# A helical minibinder on the strands of ThiS

The starting design is a helical minibinder of 94 residues, and its target is the thiamine biosynthesis protein ThiS from Pseudomonadota.

Target: MITLTLNGEELQLEDNTNIVQLLQKLNLENKRLAVEINQQIVSRSDFNHHILQNQDKVEIVQAIGGGCNNQKY

Starting design: MNRRLIRMLFKELISELEKLKKEEKDEKIKDAIEEIINFVKKVEKDLIEGKVDRREILEFVAYLLAKYGSDEAEKIIIEAHSQLMERIRIAEAQ

A model of the two together, with the target as the first chain:
């Protein structure tokens, strides 16, 4: 078992859980996402072999289509 | 607040992004780089004013990744994010 922080809240996972498996548990598979682990964005091509570690700080942000005014730059 | 340091760090990053944009032949990639440049300028201003928002930065990254889906665009977005966060860390350590 490992314990990590997901979006500021603690979460326990089995050892050897990858990012794809995490996203599946969260019902976020197939979403357009940014995944940041320990302040580094993980490439989508790495999701299936990136193993989550104890005390990782994970932030997941979904691109929200309804927020055009909220995403202006 | 060390405004001179912030401006120097961000001028360096913006200069590198402008060079990358100029060398890029793919119009969608050039568009992604231009959006990154504009956002980096906004973060510079926010950092000088002491109000940088890390969640807003992540939301912008998610937006770019959704809008620009190619592997090349993704690599540029990820590298730019890494360089931006490093400069924020350096500035906040002062």
């Amino acid at each position: 078992m490992i314990t990590l922080t997901l979006n500021g809240e603690e979460l326990q996972l089995e050892d050897n859980t990858n990012i794809v498996q995490l996203l599946q548990k969260l019902n976020l598979e197939n979403k357009r996402l940014a995944v940041e682990i320990n302040q580094q964005i993980v490439s989508r091509s790495d999701f299936n072999h990136h193993i989550l570690q104890n005390q990782d700080k994970v932030e997941i942000v979904q691109a929200i289509g309804g927020g055009c005014n909220n995403q202006k730059y | 607040m060390n405004r001179r340091l912030i401006r120097m760090l961000f001028k360096e990053l913006i200069s590198e992004l402008e060079k990358l944009k100029k060398e890029e032949k793919d119009e969608k990639i050039k568009d992604a780089i231009e959006e990154i440049i504009n956002f980096v300028k906004k973060v510079e201003k926010d950092l000088i004013e002491g109000k940088v928002d890390r969640r807003e930065i992540l939301e912008f990254v998610a937006y770019l990744l959704a809008k620009y889906g190619s592997d090349e665009a993704e690599k540029i977005i990820i590298e730019a994010h890494s360089q931006l966060m490093e400069r924020i860390r350096i500035a906040e350590a002062q």

The binder's third helix lies across target strand residues Ala34, Glu36, Glu59 and Val61. Its fourth follows the target loop carrying Ile41 and Ser43, while binder Phe39, Lys42 and Phe60 meet target Tyr73.

The structures and binding outcomes here are all computer predictions, not measurements. Each candidate is built on and compared with the working design, the best so far. Mutated residues are always the binder's, and the residues they touch are the target's.

## The third helix and the target's strands

The first candidate has valine in place of Ala66, which rests against target Arg32. This is predicted to weaken binding. Valine keeps Arg32 and also reaches Ala63, so the contacts offer no explanation, though its branched side chain may suit the helix less well.

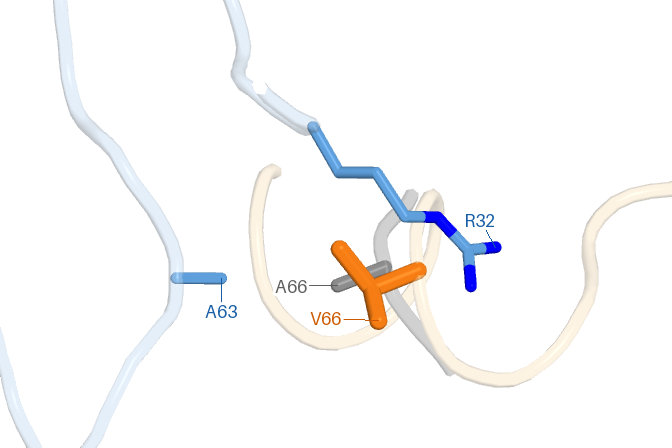
Valine in place of Ala66 beside target Arg32 and Ala63, with the old side chain gray, the new one orange and target residues blue. Here and below, any dashes link polar atoms that lie close in one sampled model; the text goes by what most predictions agree on, which may be fewer bonds.

Next come valine in place of Phe39, serine in place of Arg54, glycine in place of Leu65 and glutamine in place of Ser82. The originals meet target Tyr73, Gln39, Ala34 and, faintly, Gln40, respectively. The predicted loss is large. None of the replacements holds a steady contact, and glycine may also loosen the helix.

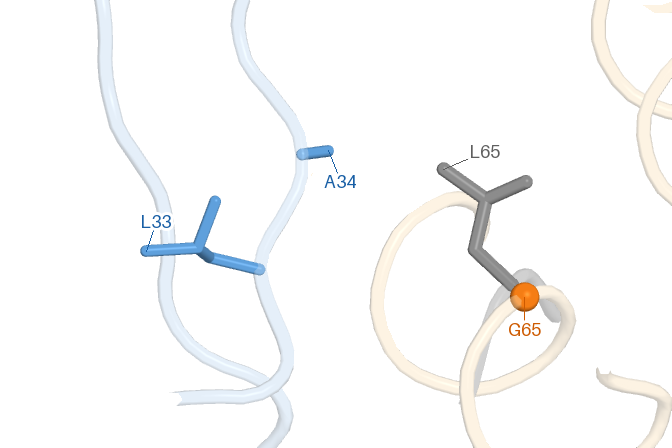
Glycine in place of Leu65, near target Leu33 and Ala34.

Another candidate puts valine in place of Leu58, which lies on target Glu36, Glu59 and Val61, and phenylalanine in place of Leu65, on Ala34. Away from the interface, it has arginine in place of Lys28 and asparagine in place of Gln94. The modelled interaction gets stronger, and this becomes the working design. Val58 keeps leucine's partners, Phe65 spans Ala34 and Ile41, and binder Arg55 gains a hydrogen bond to target Asn7. Better nonpolar fit is plausible, but no mutation can take sole credit.

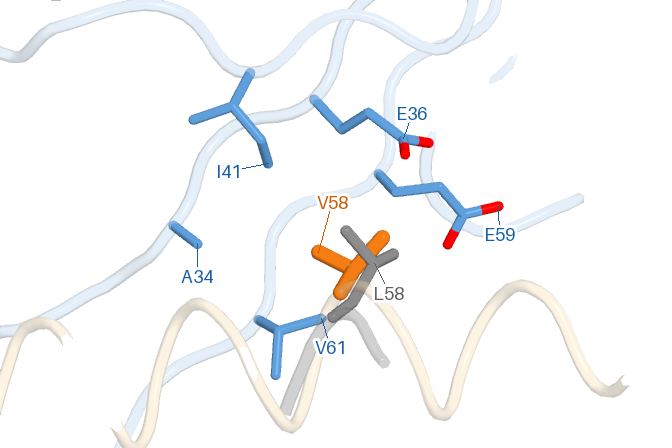
Valine in place of Leu58, among target Ala34, Glu36, Ile41, Glu59 and Val61.

Alanine in place of Val58 then shortens the side chain on target Glu36, Glu59 and Val61. Binding is predicted to weaken sharply. Alanine only grazes Ala34 and Val61, and the hydrogen bonds from binder Arg55 to target Asn7 and binder His81 to target Glu36 disappear. Valine's bulk seems to seat the surrounding interface.

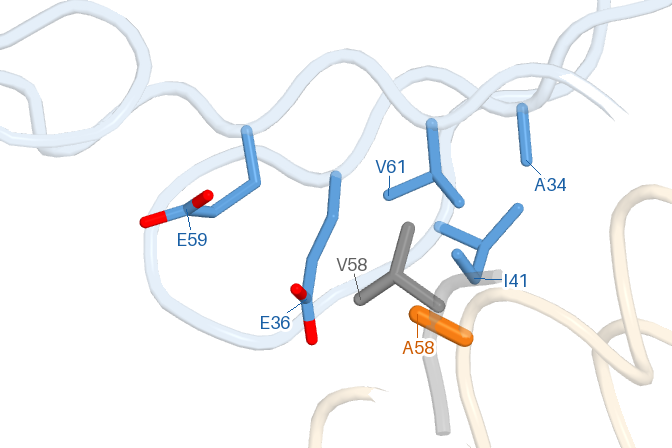
Alanine in place of Val58, facing target Glu36, Glu59 and Val61.

Lysine in place of Arg54 alters a residue that now only brushes target Gln39. The result is a predicted gain, and lysine is carried forward. It touches Gln39 just as lightly, while binder Glu56 picks up target Tyr73; the cause of the gain is unclear.

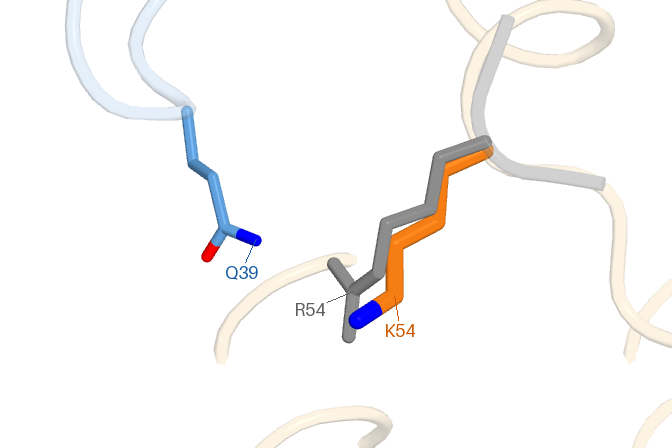
Lysine in place of Arg54, beside target Gln39.

The following candidate combines methionine in place of Lys54, glutamine in place of both Glu59 and Val61, and leucine in place of Ile78. Lys54 skims target Gln39, Glu59 meets target Val61, binder Val61 covers Ala34 and Ile41, and Ile78 meets Ile41 and Ser43. The set is predicted to be strongly deleterious, leaving no reliable bound structure. A polar amide over the nonpolar Ala34 and Ile41 is one suspect.

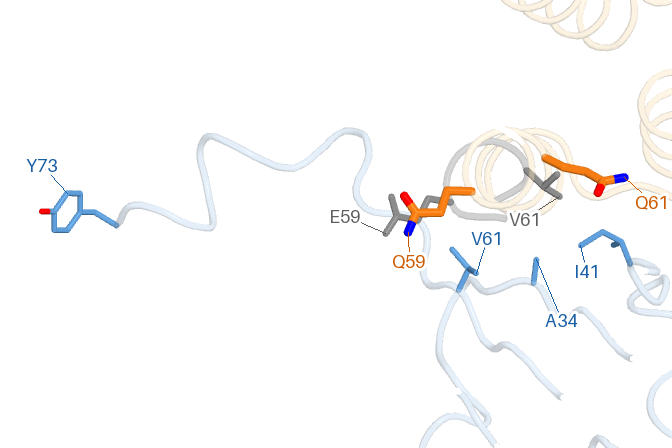
Glutamine in place of binder Glu59 and Val61, with target Ala34, Ile41, Val61 and Tyr73.

## The periphery and the patch at target Val61

Glutamine in place of Glu34 changes a second-helix residue with no steady target contact. It is predicted to be neutral and is not kept. Glutamine also stays clear of the target, and binder Glu56 lets go of target Tyr73 at no evident cost.

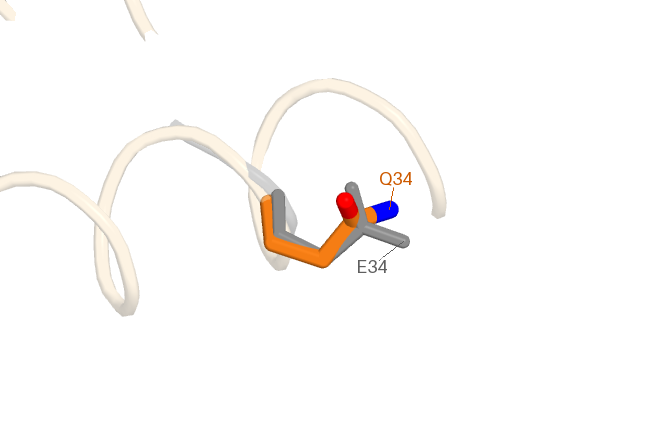
Glutamine in place of Glu34, with no target residue close enough to show.

Isoleucine in place of Glu59, which sits on target Val61, comes with proline in place of Met1 and aspartate in place of Gly69, neither previously in steady contact. Together they are predicted to improve binding, and all enter the working design. Ile59 still meets Val61, Asp69 grazes Arg44, and binder Phe39, Glu56 and Phe60 leave target Tyr73. Replacing a charge with hydrocarbon against a valine is a likely contributor, though it is not tested alone.

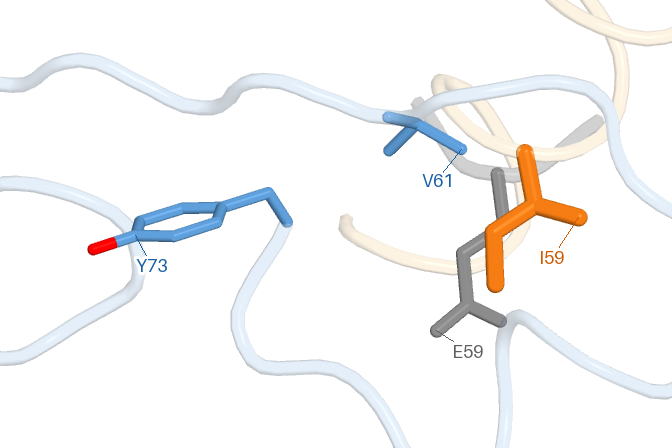
Isoleucine in place of binder Glu59, with target Val61 and Tyr73.

## Around target Glu36 and Ile41

Now asparagine in place of Val58 joins leucine in place of Phe65 and glutamine in place of His81. Val58 lies on target Glu36, Glu59 and Val61, Phe65 covers Ala34 and Ile41, and His81 hydrogen-bonds to Glu36 while touching Gln40 and Ile41. Predicted binding falls steeply, and no dependable pose emerges. Disturbing both the nonpolar packing and the histidine bond may be responsible.

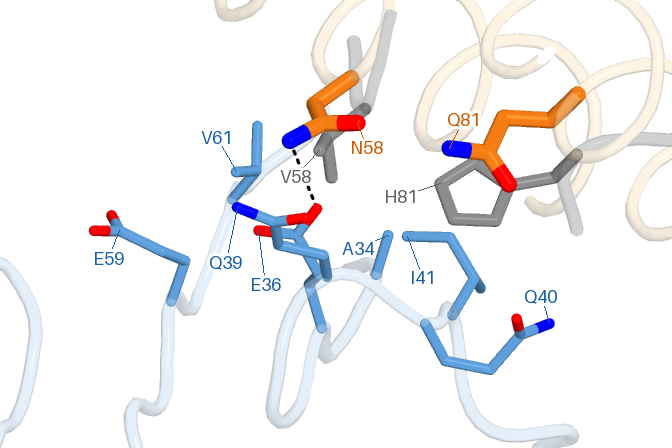
Asparagine in place of Val58 and glutamine in place of His81, around target Glu36, Gln40 and Ile41.

Phenylalanine in place of Val58, at that same strand site, is tried with lysine in place of Arg55 and tyrosine in place of Ser82. Arg55 forms a salt bridge with target Glu59 and hydrogen bonds to Asn7 and the Lys72 backbone; Ser82 hydrogen-bonds to Gln40. A large predicted loss follows. Phe58 touches more of the strands, but Lys55 and Tyr82 keep none of those bonds, and binder His81 loses target Glu36. The ring may prop the helices out of position.

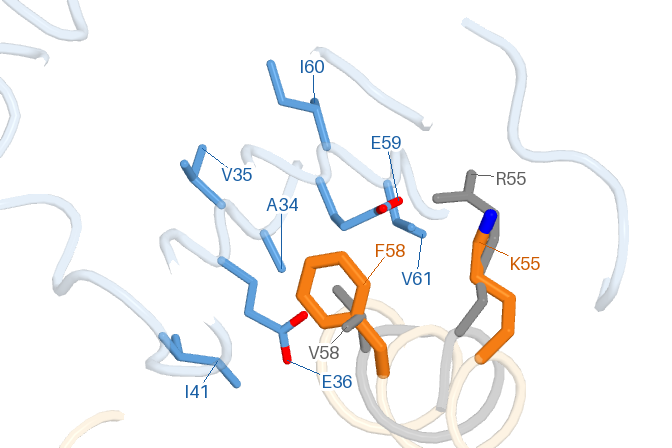
Phenylalanine in place of Val58 and lysine in place of Arg55, against target Glu36, Ile41, Glu59 and Val61.

## From target Arg32 to Arg44

Here the mutations are leucine in place of Val61 (on target Ala34 and Ile41), glycine in place of Ala66 (near Arg32 and Ala63), lysine in place of Glu74 and phenylalanine in place of Ser82 (bonded to Gln40). Glu74 hydrogen-bonds to Ser43 and the Arg44 backbone. They are predicted to impair binding severely, with no credible docked arrangement. Lysine cannot accept hydrogen bonds as glutamate does, and its charge near Arg44 may add to the damage.

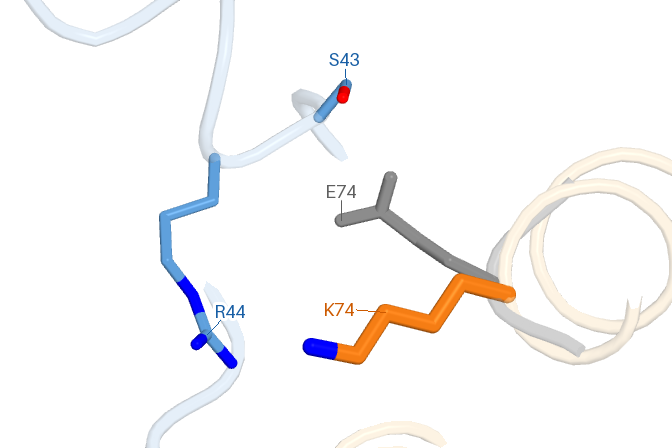
Lysine in place of Glu74, overlaid on the working design's pose beside target Ser43 and Arg44.

Tryptophan in place of Phe65, over target Ala34 and Ile41, accompanies glycine in place of Ala66, near Arg32 and Ala63, and asparagine in place of Ser82, the partner of Gln40. The modelled interaction gets much weaker. Trp65 adds Leu33, Arg44 and a backbone hydrogen bond with Arg32, but binder Val61 loses target Ala34 and Asn82 makes only glancing contacts. Crowding by the larger ring, or a helix softened by glycine, could account for it.

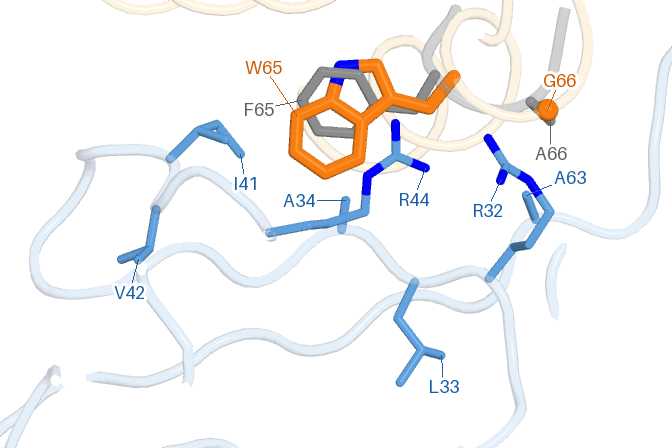
Tryptophan in place of Phe65 and glycine in place of Ala66, near target Arg32, Ala34, Ile41 and Arg44.

The next candidate has leucine in place of Ile59, on target Val61, tyrosine in place of Glu74, bonded to Ser43 and Arg44, and serine in place of Ile78, on Ile41 and Ser43. The predicted loss is heavy, and the complex has no trustworthy pose. The fourth helix probably gives up polar and nonpolar anchors together.

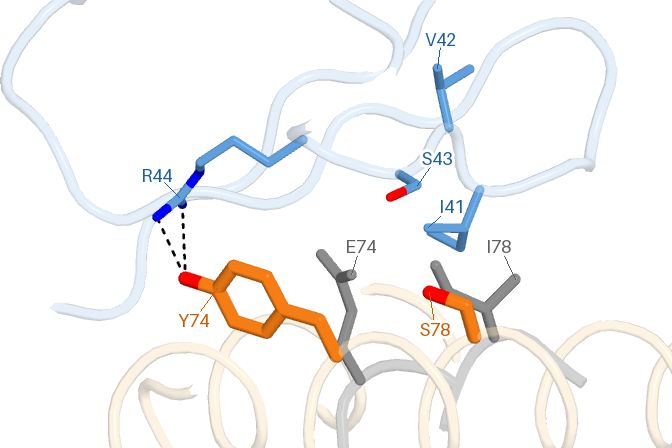
Tyrosine in place of Glu74 and serine in place of Ile78, along target Ile41 to Arg44.

Valine in place of Ile59 (on target Val61) and serine in place of binder Val61 (on Ala34 and Ile41) are combined with glutamine in place of Asp69 (grazing Arg44) and serine in place of Arg89 (hydrogen-bonded to Gln39). This is predicted to impair binding. Val59 keeps its partner and Gln69 gains a hydrogen bond to Arg32, but Ser61 hardly reaches Ile41 and Ser89 loses the Gln39 bond. Those losses apparently outweigh the new bond.

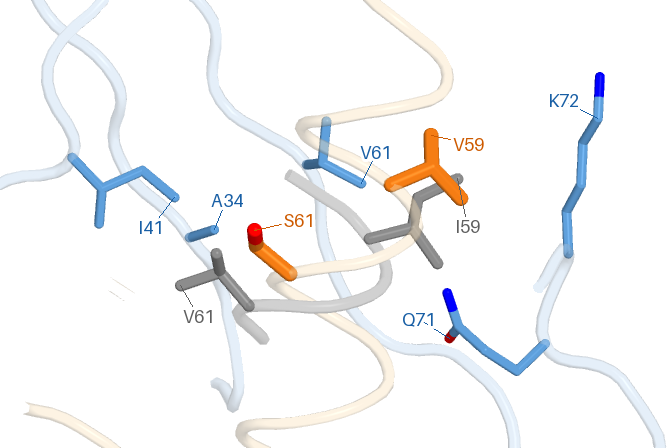
Valine in place of Ile59 and serine in place of binder Val61, with target Ala34, Ile41 and Val61.

Phenylalanine in place of Glu74, the partner of target Ser43 and Arg44, arrives with lysine in place of Tyr63, which skims Ala63, and alanine in place of Met85, which rests on Gln39. Binding is predicted to weaken greatly. Phe74 finds no steady contact, Ala85 scarcely reaches Gln39, and Lys63 stays marginal. Losing the glutamate's hydrogen bonds is again a plausible cause.

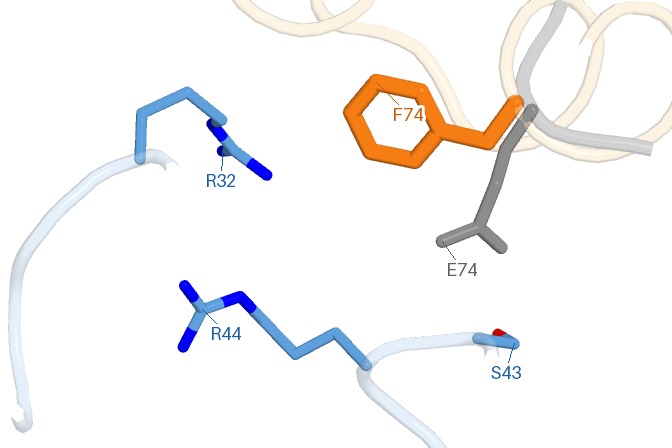
Phenylalanine in place of Glu74, near target Arg32, Ser43 and Arg44.

## Along the third helix toward target Glu59

Glutamate in place of Arg55 reverses the charge that pairs with target Glu59. With it come methionine in place of Phe65 (on Ala34 and Ile41), isoleucine in place of Ala66 (near Arg32 and Ala63) and alanine in place of Glu74 (bonded to Ser43 and Arg44). The combination is predicted to be highly deleterious, and no convincing complex forms. Repulsion from target Glu59 may compound the removal of the Glu74 bonds.

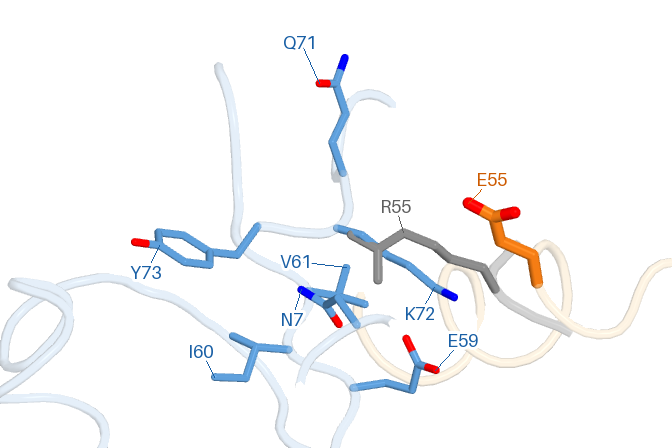
Glutamate in place of Arg55, near target Asn7, Glu59 and Lys72.

Leucine in place of Val58, on target Glu36, Glu59 and Val61, is paired with tyrosine in place of Phe65, on Ala34 and Ile41. Outside the interface are leucine in place of Glu16 and proline in place of Val52. The outcome is a large predicted loss. Leu58 adds Ala34 and Ile41, but Tyr65 trades Ile41 for Leu33 and Arg44, and binder Glu74 leaves target Ser43. The bulkier pair may shift the helices, although proline could also affect the fold.

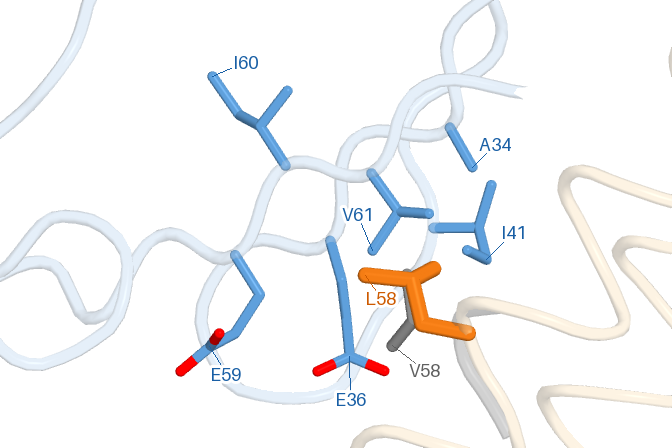
Leucine in place of Val58, among target Ala34, Glu36, Ile41, Glu59 and Val61.

Threonine in place of Arg55, arginine in place of Val58 and glycine in place of Ile59 remake the stretch that holds target Asn7, Glu36, Glu59, Val61 and Lys72. The modelled interaction becomes far weaker. Arg58 forms a salt bridge with Glu36, but Thr55 has no steady partner, Gly59 all but leaves target Val61, and binder His81 and Met85 lose packing. The new ion pair seemingly cannot repay those losses.

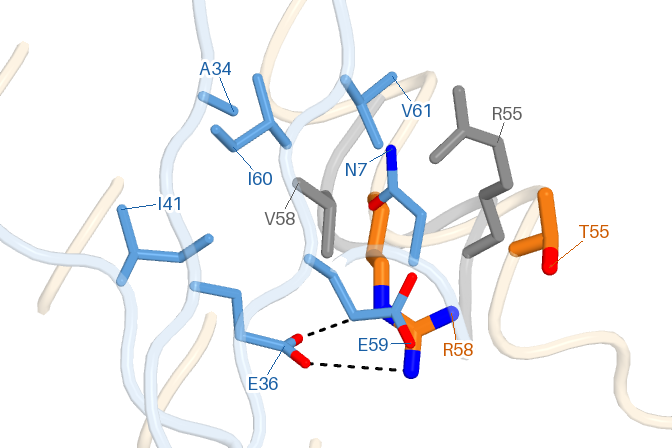
Arginine in place of Val58 and threonine in place of Arg55, near target Asn7, Glu36 and Glu59.

## What ThiS asks of a binder

The best design overall is the working design carrying Pro1, Arg28, Lys54, Val58, Ile59, Phe65, Asp69 and Asn94. Its interface is confidently modelled, and it is predicted to bind far more strongly than the starting design.

Final design: PNRRLIRMLFKELISELEKLKKEEKDERIKDAIEEIINFVKKVEKDLIEGKVDKREIVIFVAYLFAKYDSDEAEKIIIEAHSQLMERIRIAEAN

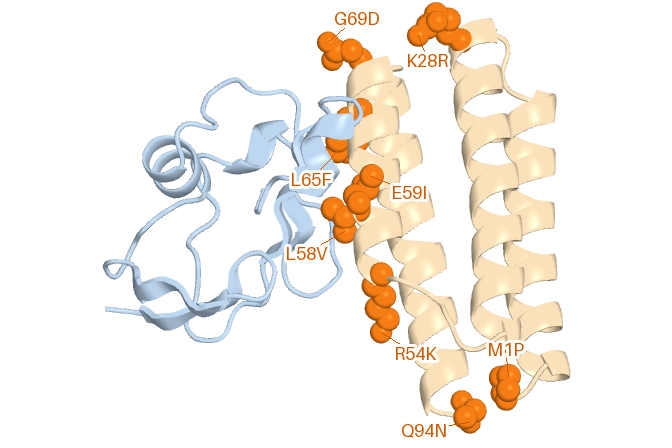
The final complex, with the target pale blue, the binder pale orange and side chains that differ from the start as orange spheres.

The predictions favor a fitted nonpolar center: binder Val58, Ile59 and Ala62 on target Val61, binder Val61 and Phe65 on target Ala34 and Ile41, and binder Ile78 on target Ile41. Position 58 does best with valine. Alanine there is costly on its own, while larger or polar replacements lose in combination with other mutations.

Around that center, they favor specific polar partners: binder Arg55 for target Asn7, Glu59 and the Lys72 backbone, Glu74 for Ser43 and the Arg44 backbone, and His81 for Glu36. Binder Ser82 bonds to target Gln40, while Met85 packs against Gln39 and Arg89 bonds to it. Most of these preferences are inferred from grouped mutations. Contact with target Tyr73 appears dispensable.

The models argue against glycine in the third helix, polar residues at binder position 61, valine at 66, replacing Arg55 or Glu74, and enlarging a side chain merely to touch more of the target.